# Designing a minibinder against a GntR C-terminal domain

The target is a GntR C-terminal domain-containing protein from Ferrovibrio sp., possibly just one domain of it: MLRILLESQAAGLAAERATPAQVARLRALTDQMHALITEKPHNYLMDLQVANNGFHEVLLEASASPRLVQITENLLDAPLLNGGFYVYSHEDMLRSVHHHRDIILAIENRDAELAKHAMKTHLRASYHTLIQGHSSKDAE

The starting design is a 67-residue minibinder: SKEELQKKINQTREYMGNVKKAYKKKKEELKKSKDPEEKKELKRILRILRQAYAFLEMLLEAYLKQQ

The predicted pose of the binder on its target:
Amino acid sequence: MLRILLESQAAGLAAERATPAQVARLRALTDQMHALITEKPHNYLMDLQVANNGFHEVLLEASASPRLVQITENLLDAPLLNGGFYVYSHEDMLRSVHHHRDIILAIENRDAELAKHAMKTHLRASYHTLIQGHSSKDAE
Amino acid sequence: SKEELQKKINQTREYMGNVKKAYKKKKEELKKSKDPEEKKELKRILRILRQAYAFLEMLLEAYLKQQ
Repeated sequence: MLRILLESQAAGLAAERATPAQVARLRALTDQMHALITEKPHNYLMDLQVANNGFHEVLLEASASPRLVQITENLLDAPLLNGGFYVYSHEDMLRSVHHHRDIILAIENRDAELAKHAMKTHLRASYHTLIQGHSSKDAE
Repeated sequence: SKEELQKKINQTREYMGNVKKAYKKKKEELKKSKDPEEKKELKRILRILRQAYAFLEMLLEAYLKQQ
């Protein structure tokens, strides 16, 4: 839950502060994720984890807030965040890409509030997907 | 079902093997790299792969507990 608040705030700051190069990088990573999900080359889930991590790292950098990056950085290096796609359905993966595109739309339009809400929606949806996919309820 | 659970266990083990192979390959690339920017990216990828493997270990443990 703390991660959601911090990354949502970072997205809002990125909407105000991202350079054109950083926006282009976010788009490139999102397009890469989409291609991986569609084409499914060998071991694509590993590449998907790397590209997704890269998206969130670029977004944190674009917030131009060293203190926020410091606090949030350790939360991004967690097994749940860097292994979650192994339990995602195809539809869940595509939803994540669409969320990334909404965040980019907000940043391109310099709409900090939209960026915060889009990131929050994305992260909350991801949490539920991980809980359902990794659920101990499978034992019931 | 028991069949579905066994399929998930087998798949998880396969994913773990693939991640381990990719980790070893990237580690060798890091040893050979002379470009500081390439080395930084390889170290980032290695950290992500280590985390992915840890996730798969937790997932496997959860499935095995369900047997």

The site on the target is mostly helical. One stretch runs from the loop residues His42 and Asn43 through Leu45, Met46, Val50 and Asn53 to Glu57. Another runs from Asp77 through Pro79, Leu80, Gly83 and Gly84 to Tyr86 and Val87. The binder meets them with two helices, the second supplying most of the contacts.

All structures and binding effects described here are computed, not measured. Each trial mutates the template, meaning the best design so far.

Trial 1. When F55I is introduced into the starting template, predicted binding is greatly weakened. The binder's Phe55, on helix 2, lies against the target's Pro79, Leu80, Gly83, Gly84 and Val87, whereas the Ile55 variant has no reliable docking position. Glycines leave a helix backbone exposed, and a flat ring probably covers that surface better than a branched side chain.

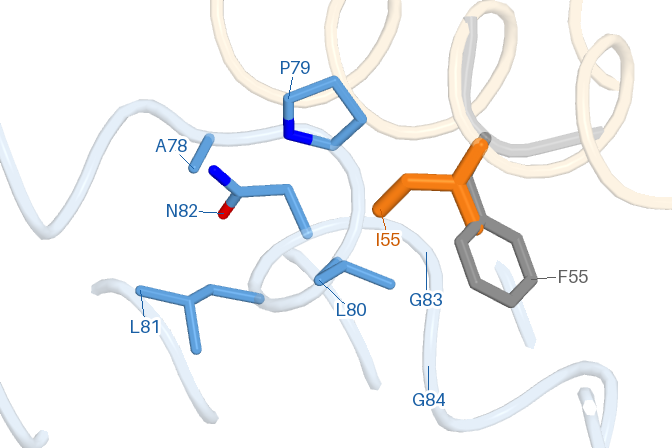
F55I laid onto the template's pose near target Pro79, Leu80, Gly83 and Gly84, with the old side chain gray, the new one orange and target residues blue. Only one of the repeated predictions is pictured each time, with dashes for its possible hydrogen bonds; the discussion ignores those that don't recur across predictions.

Trial 2. Against the target, the F55L variant is predicted to perform far worse than the template. Leucine suits a helix better than isoleucine does, yet it too yields no convincing complex. This suggests that the patch needs the ring's size and shape as well as its hydrophobicity.

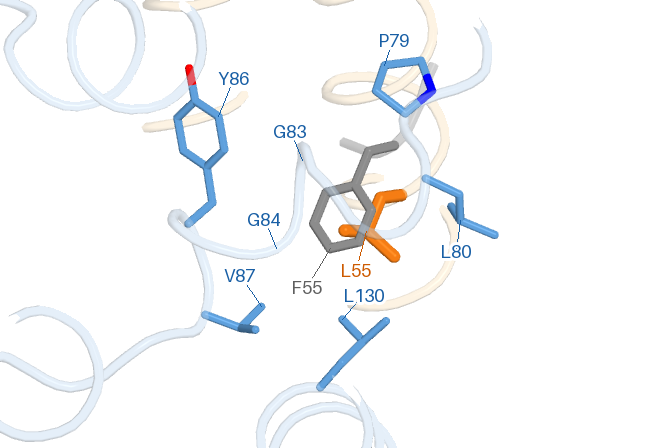
F55L with target Pro79, Leu80, Gly83, Gly84 and Val87.

Trial 3. The I48L variant is modelled to engage the target much less strongly than the template does. Ile48, on binder helix 2, nestles among the target's Gln49, Val50, Asn53 and Asn82, and with leucine the binder cannot be placed with confidence. The two side chains are the same size, so the position of the branch probably matters.

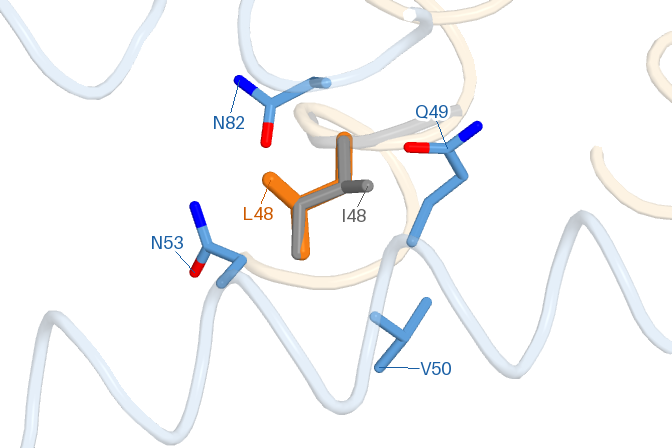
I48L laid onto the template's pose, among target Gln49, Val50, Asn53 and Asn82.

Trial 4. As a result of Y15V, much predicted affinity is lost. The binder's Tyr15 reaches from helix 1 to the target's Leu45 and Tyr86. Valine is likely too short to span that gap, and no dependable bound structure emerges.

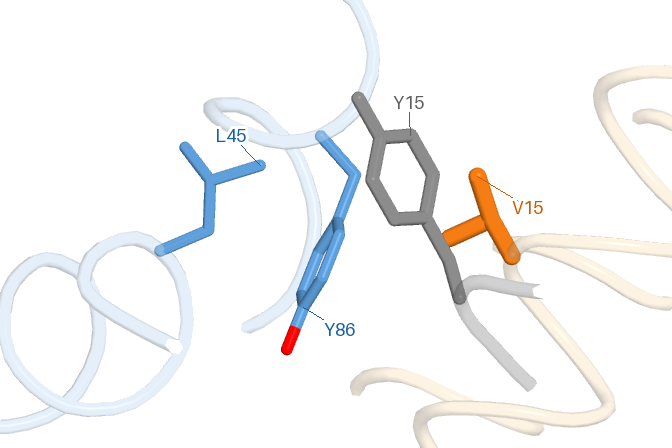
Y15V beside target Leu45 and Tyr86.

Trial 5. When Y15F is introduced, predicted binding is weakened. Phenylalanine still rests on the target's Leu45 and Tyr86, which may be why it costs less than valine. The tyrosine hydroxyl seems to contribute too, though the contacts do not show how.

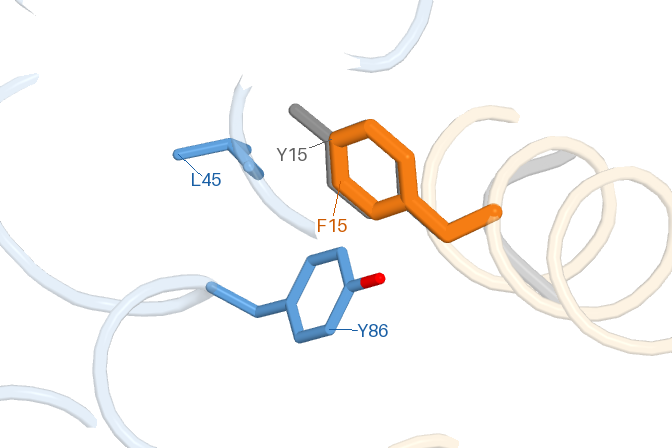
Y15F beside target Leu45 and Tyr86.

Trial 6. The variant combining A52M and F55I is predicted to perform far worse than the template. Ala52, on binder helix 2, only grazes the target's Asn82, Gly83 and Tyr86, and the double mutant finds no clear binding arrangement. F55I did the same alone, so the methionine's effect cannot be judged.

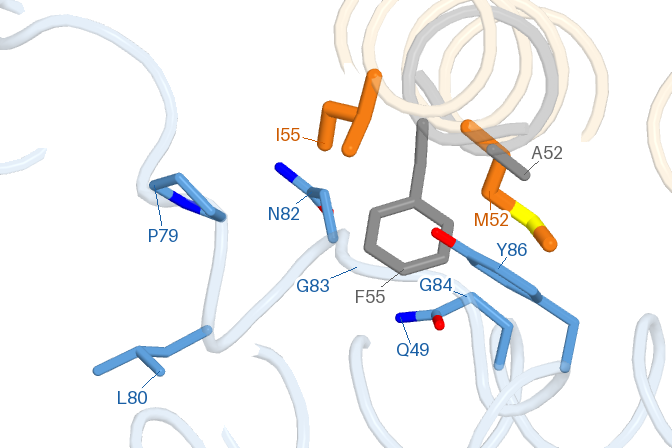
A52M and F55I with target Pro79, Asn82, Gly83, Gly84 and Tyr86.

Trial 7. The M58L variant is expected to engage the target less strongly than the template does. The binder's Met58, on helix 2, brushes the target's Pro79 and His134, while leucine makes no lasting contact. Methionine's longer, more flexible chain may be what reaches this edge of the site.

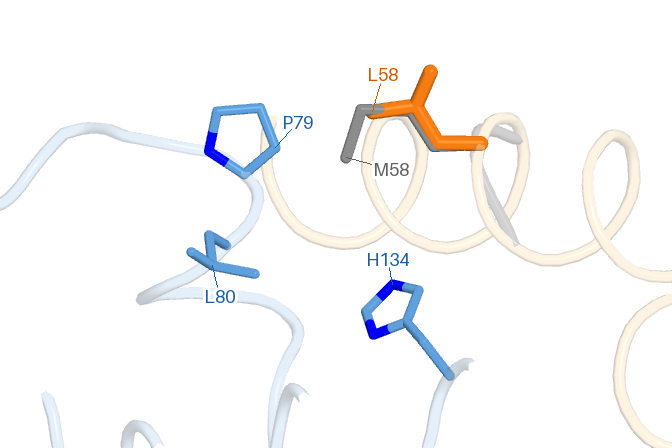
M58L near target Pro79, Leu80 and His134.

Trial 8. As a result of L59E, computed affinity falls sharply. Leu59, on binder helix 2, leans on the target's Val87, and with glutamate the binder's placement becomes uncertain. Putting a charge against a nonpolar side chain probably costs both packing and hydration.

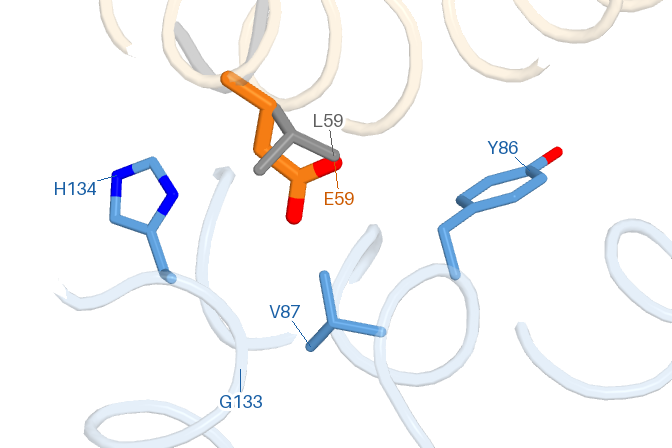
L59E laid onto the template's pose, near target Tyr86, Val87 and His134.

Trial 9. When N18D and A52G are introduced together, predicted binding is improved. On binder helix 1, Asp18 stays against the target's Asn43 but lacks the hydrogen bond that Asn18 made. Gly52 skims the target's Asn82 and Gly83 and no longer reaches Tyr86, which the binder's Phe55 now contacts. Removing a methyl group may let the helix settle more snugly, but this trial alone cannot separate the mutations. Both enter the template.

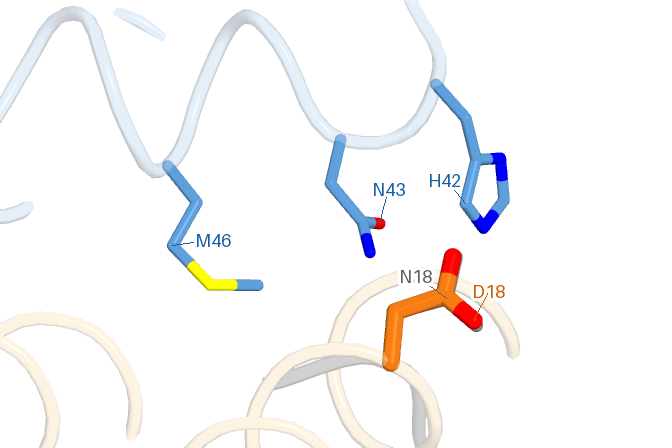
N18D with target His42, Asn43 and Met46.

Trial 10. The D18N variant is predicted to perform on par with the template. This reversal restores the hydrogen bond to the target's Asn43 without evident benefit. It also leaves A52G as the only change from the start, pointing to the glycine as the source of the previous gain. The template keeps Asp18.

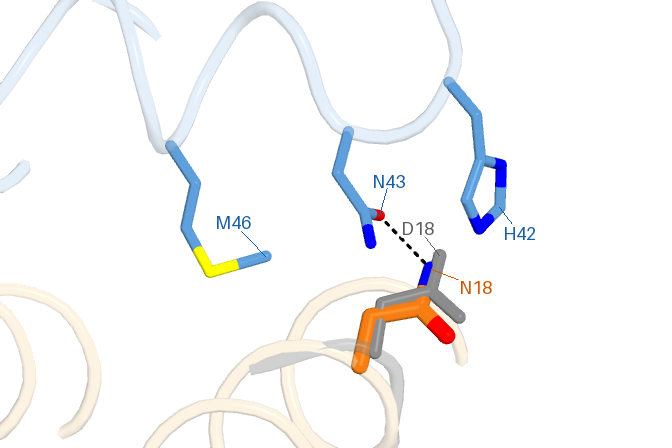
D18N with target His42, Asn43 and Met46.

Trial 11. The D18H variant is modelled to engage the target less strongly than the template does. Histidine keeps the contact with the target's Asn43 and adds a hydrogen bond, just as asparagine does, so the contacts do not explain the drop. The bulkier ring may fit less comfortably beside this loop.

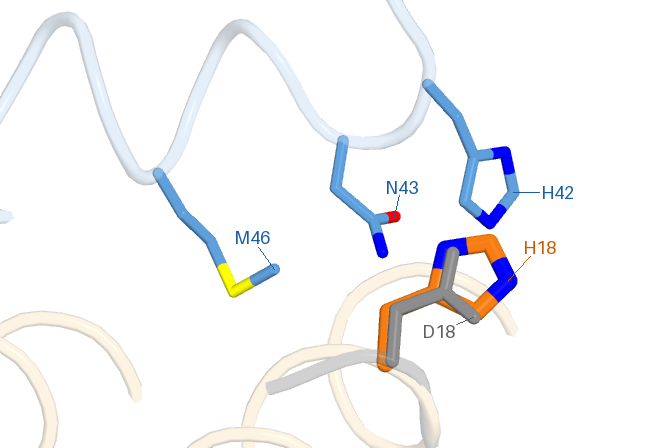
D18H with target His42, Asn43 and Met46.

Trial 12. As a result of L49H, predicted affinity is gained. On binder helix 2, histidine lies against the target's Met46, as leucine did. Elsewhere, the binder's Asp18 leaves target Asn43 to hydrogen-bond with His42, binder Ala22 parts from Met46, and binder Arg44 loses a salt bridge to target Glu57. An aromatic ring can pair favorably with methionine sulfur, which may contribute, as may the rearrangement. His49 joins the template.

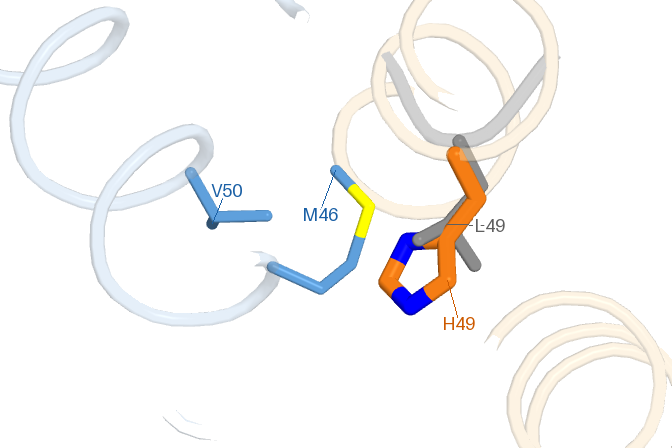
L49H beside target Met46 and Val50.

Trial 13. When L56H is introduced, predicted binding is greatly weakened. Either side chain at this helix 2 position contacts the target's Tyr86, but the surroundings shift. The binder's Thr12 gains a hydrogen bond to that tyrosine, and the Ala22 contact and Arg44 salt bridge return. Meanwhile, binder Asp18, Arg44 and Gln51 lose hydrogen bonds to target His42 and the backbones of Val50 and Asp77, respectively. A polar ring here may disturb how the whole binder sits.

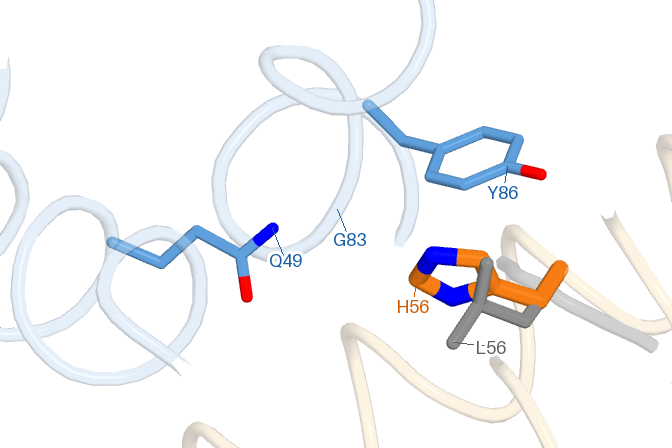
L56H near target Gln49, Gly83 and Tyr86.

Trial 14. The variant carrying R44Y and R47K, both on helix 2, is predicted to perform far worse than the template. The binder's Arg44 hydrogen-bonds to the target's Asn53 and Val50 backbone, whereas tyrosine merely rests against Glu57. The binder's Arg47 forms salt bridges with target Glu57 and Asp77, whereas lysine keeps only the latter. Binder Ile48 and Gln51 also lose contact with target Asn82 and Ala78, respectively. The thinner polar network is a likely cause, though neither mutation can be singled out.

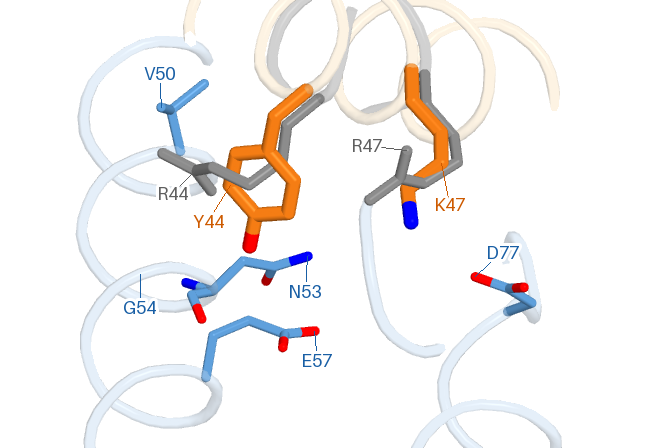
R44Y and R47K with target Val50, Asn53, Glu57 and Asp77.

Trial 15. The I48V variant is modelled to engage the target more strongly than the template does. Valine keeps the contacts with target Gln49, Val50, Asn53 and Asn82, and the binder's Arg44 now lies against target Glu57. Unlike leucine, valine retains isoleucine's branch next to the backbone, and its smaller size may ease a tight fit. Val48 is carried forward.

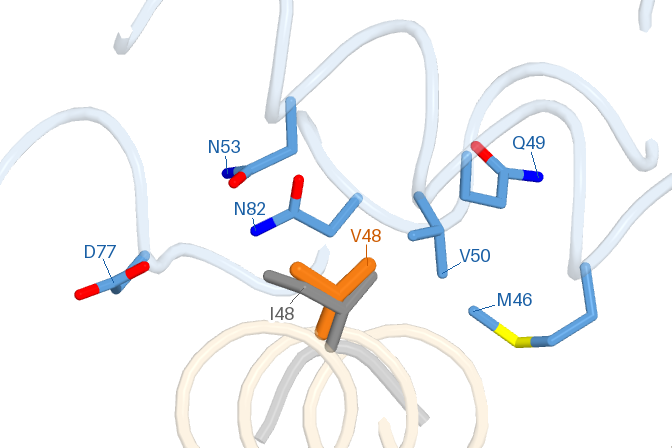
I48V among target Gln49, Val50, Asn53 and Asn82.

Trial 16. As a result of Y63F, predicted affinity is essentially neither gained nor lost. Tyr63, near the end of binder helix 2, makes only glancing contact with the target's His134, and phenylalanine has no consistent partner. The position appears peripheral, and the template keeps its tyrosine.

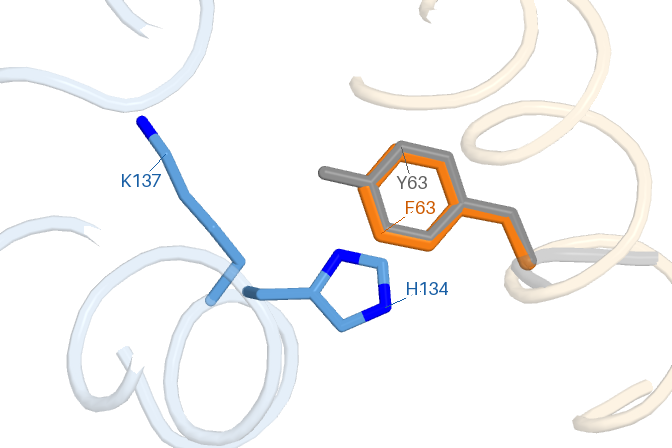
Y63F near target His134 and Lys137.

The best design carries N18D, I48V, L49H and A52G, and is predicted to bind far better than the start, with a confidently modelled interface: SKEELQKKINQTREYMGDVKKAYKKKKEELKKSKDPEEKKELKRILRVHRQGYAFLEMLLEAYLKQQ

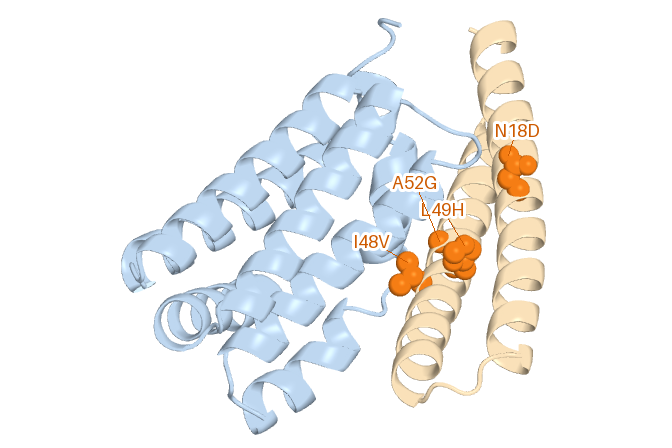
The final complex, with the target pale blue, the binder pale orange and side chains that differ from the start as orange spheres.

For this target, the predictions favor a closely fitted hydrophobic core. On the binder, that means phenylalanine at 55 over the target's glycine patch, a small beta-branched valine at 48, leucines at 56 and 59, and tyrosine at 15. Glycine is preferred at 52, histidine at 49 and methionine at 58. Alongside this core, binder Arg44, Arg47 and Gln51 supply polar contacts around the target's Asn53, Glu57 and Asp77.

There is some freedom at the binder's edges, with aspartate or asparagine at 18 and tyrosine or phenylalanine at 63. The predictions disfavor trading the rings at 15 or 55 for branched aliphatic side chains, leucine at 48 or 58, histidine at 18 or 56, glutamate at 59, and replacing the two arginines together with tyrosine and lysine.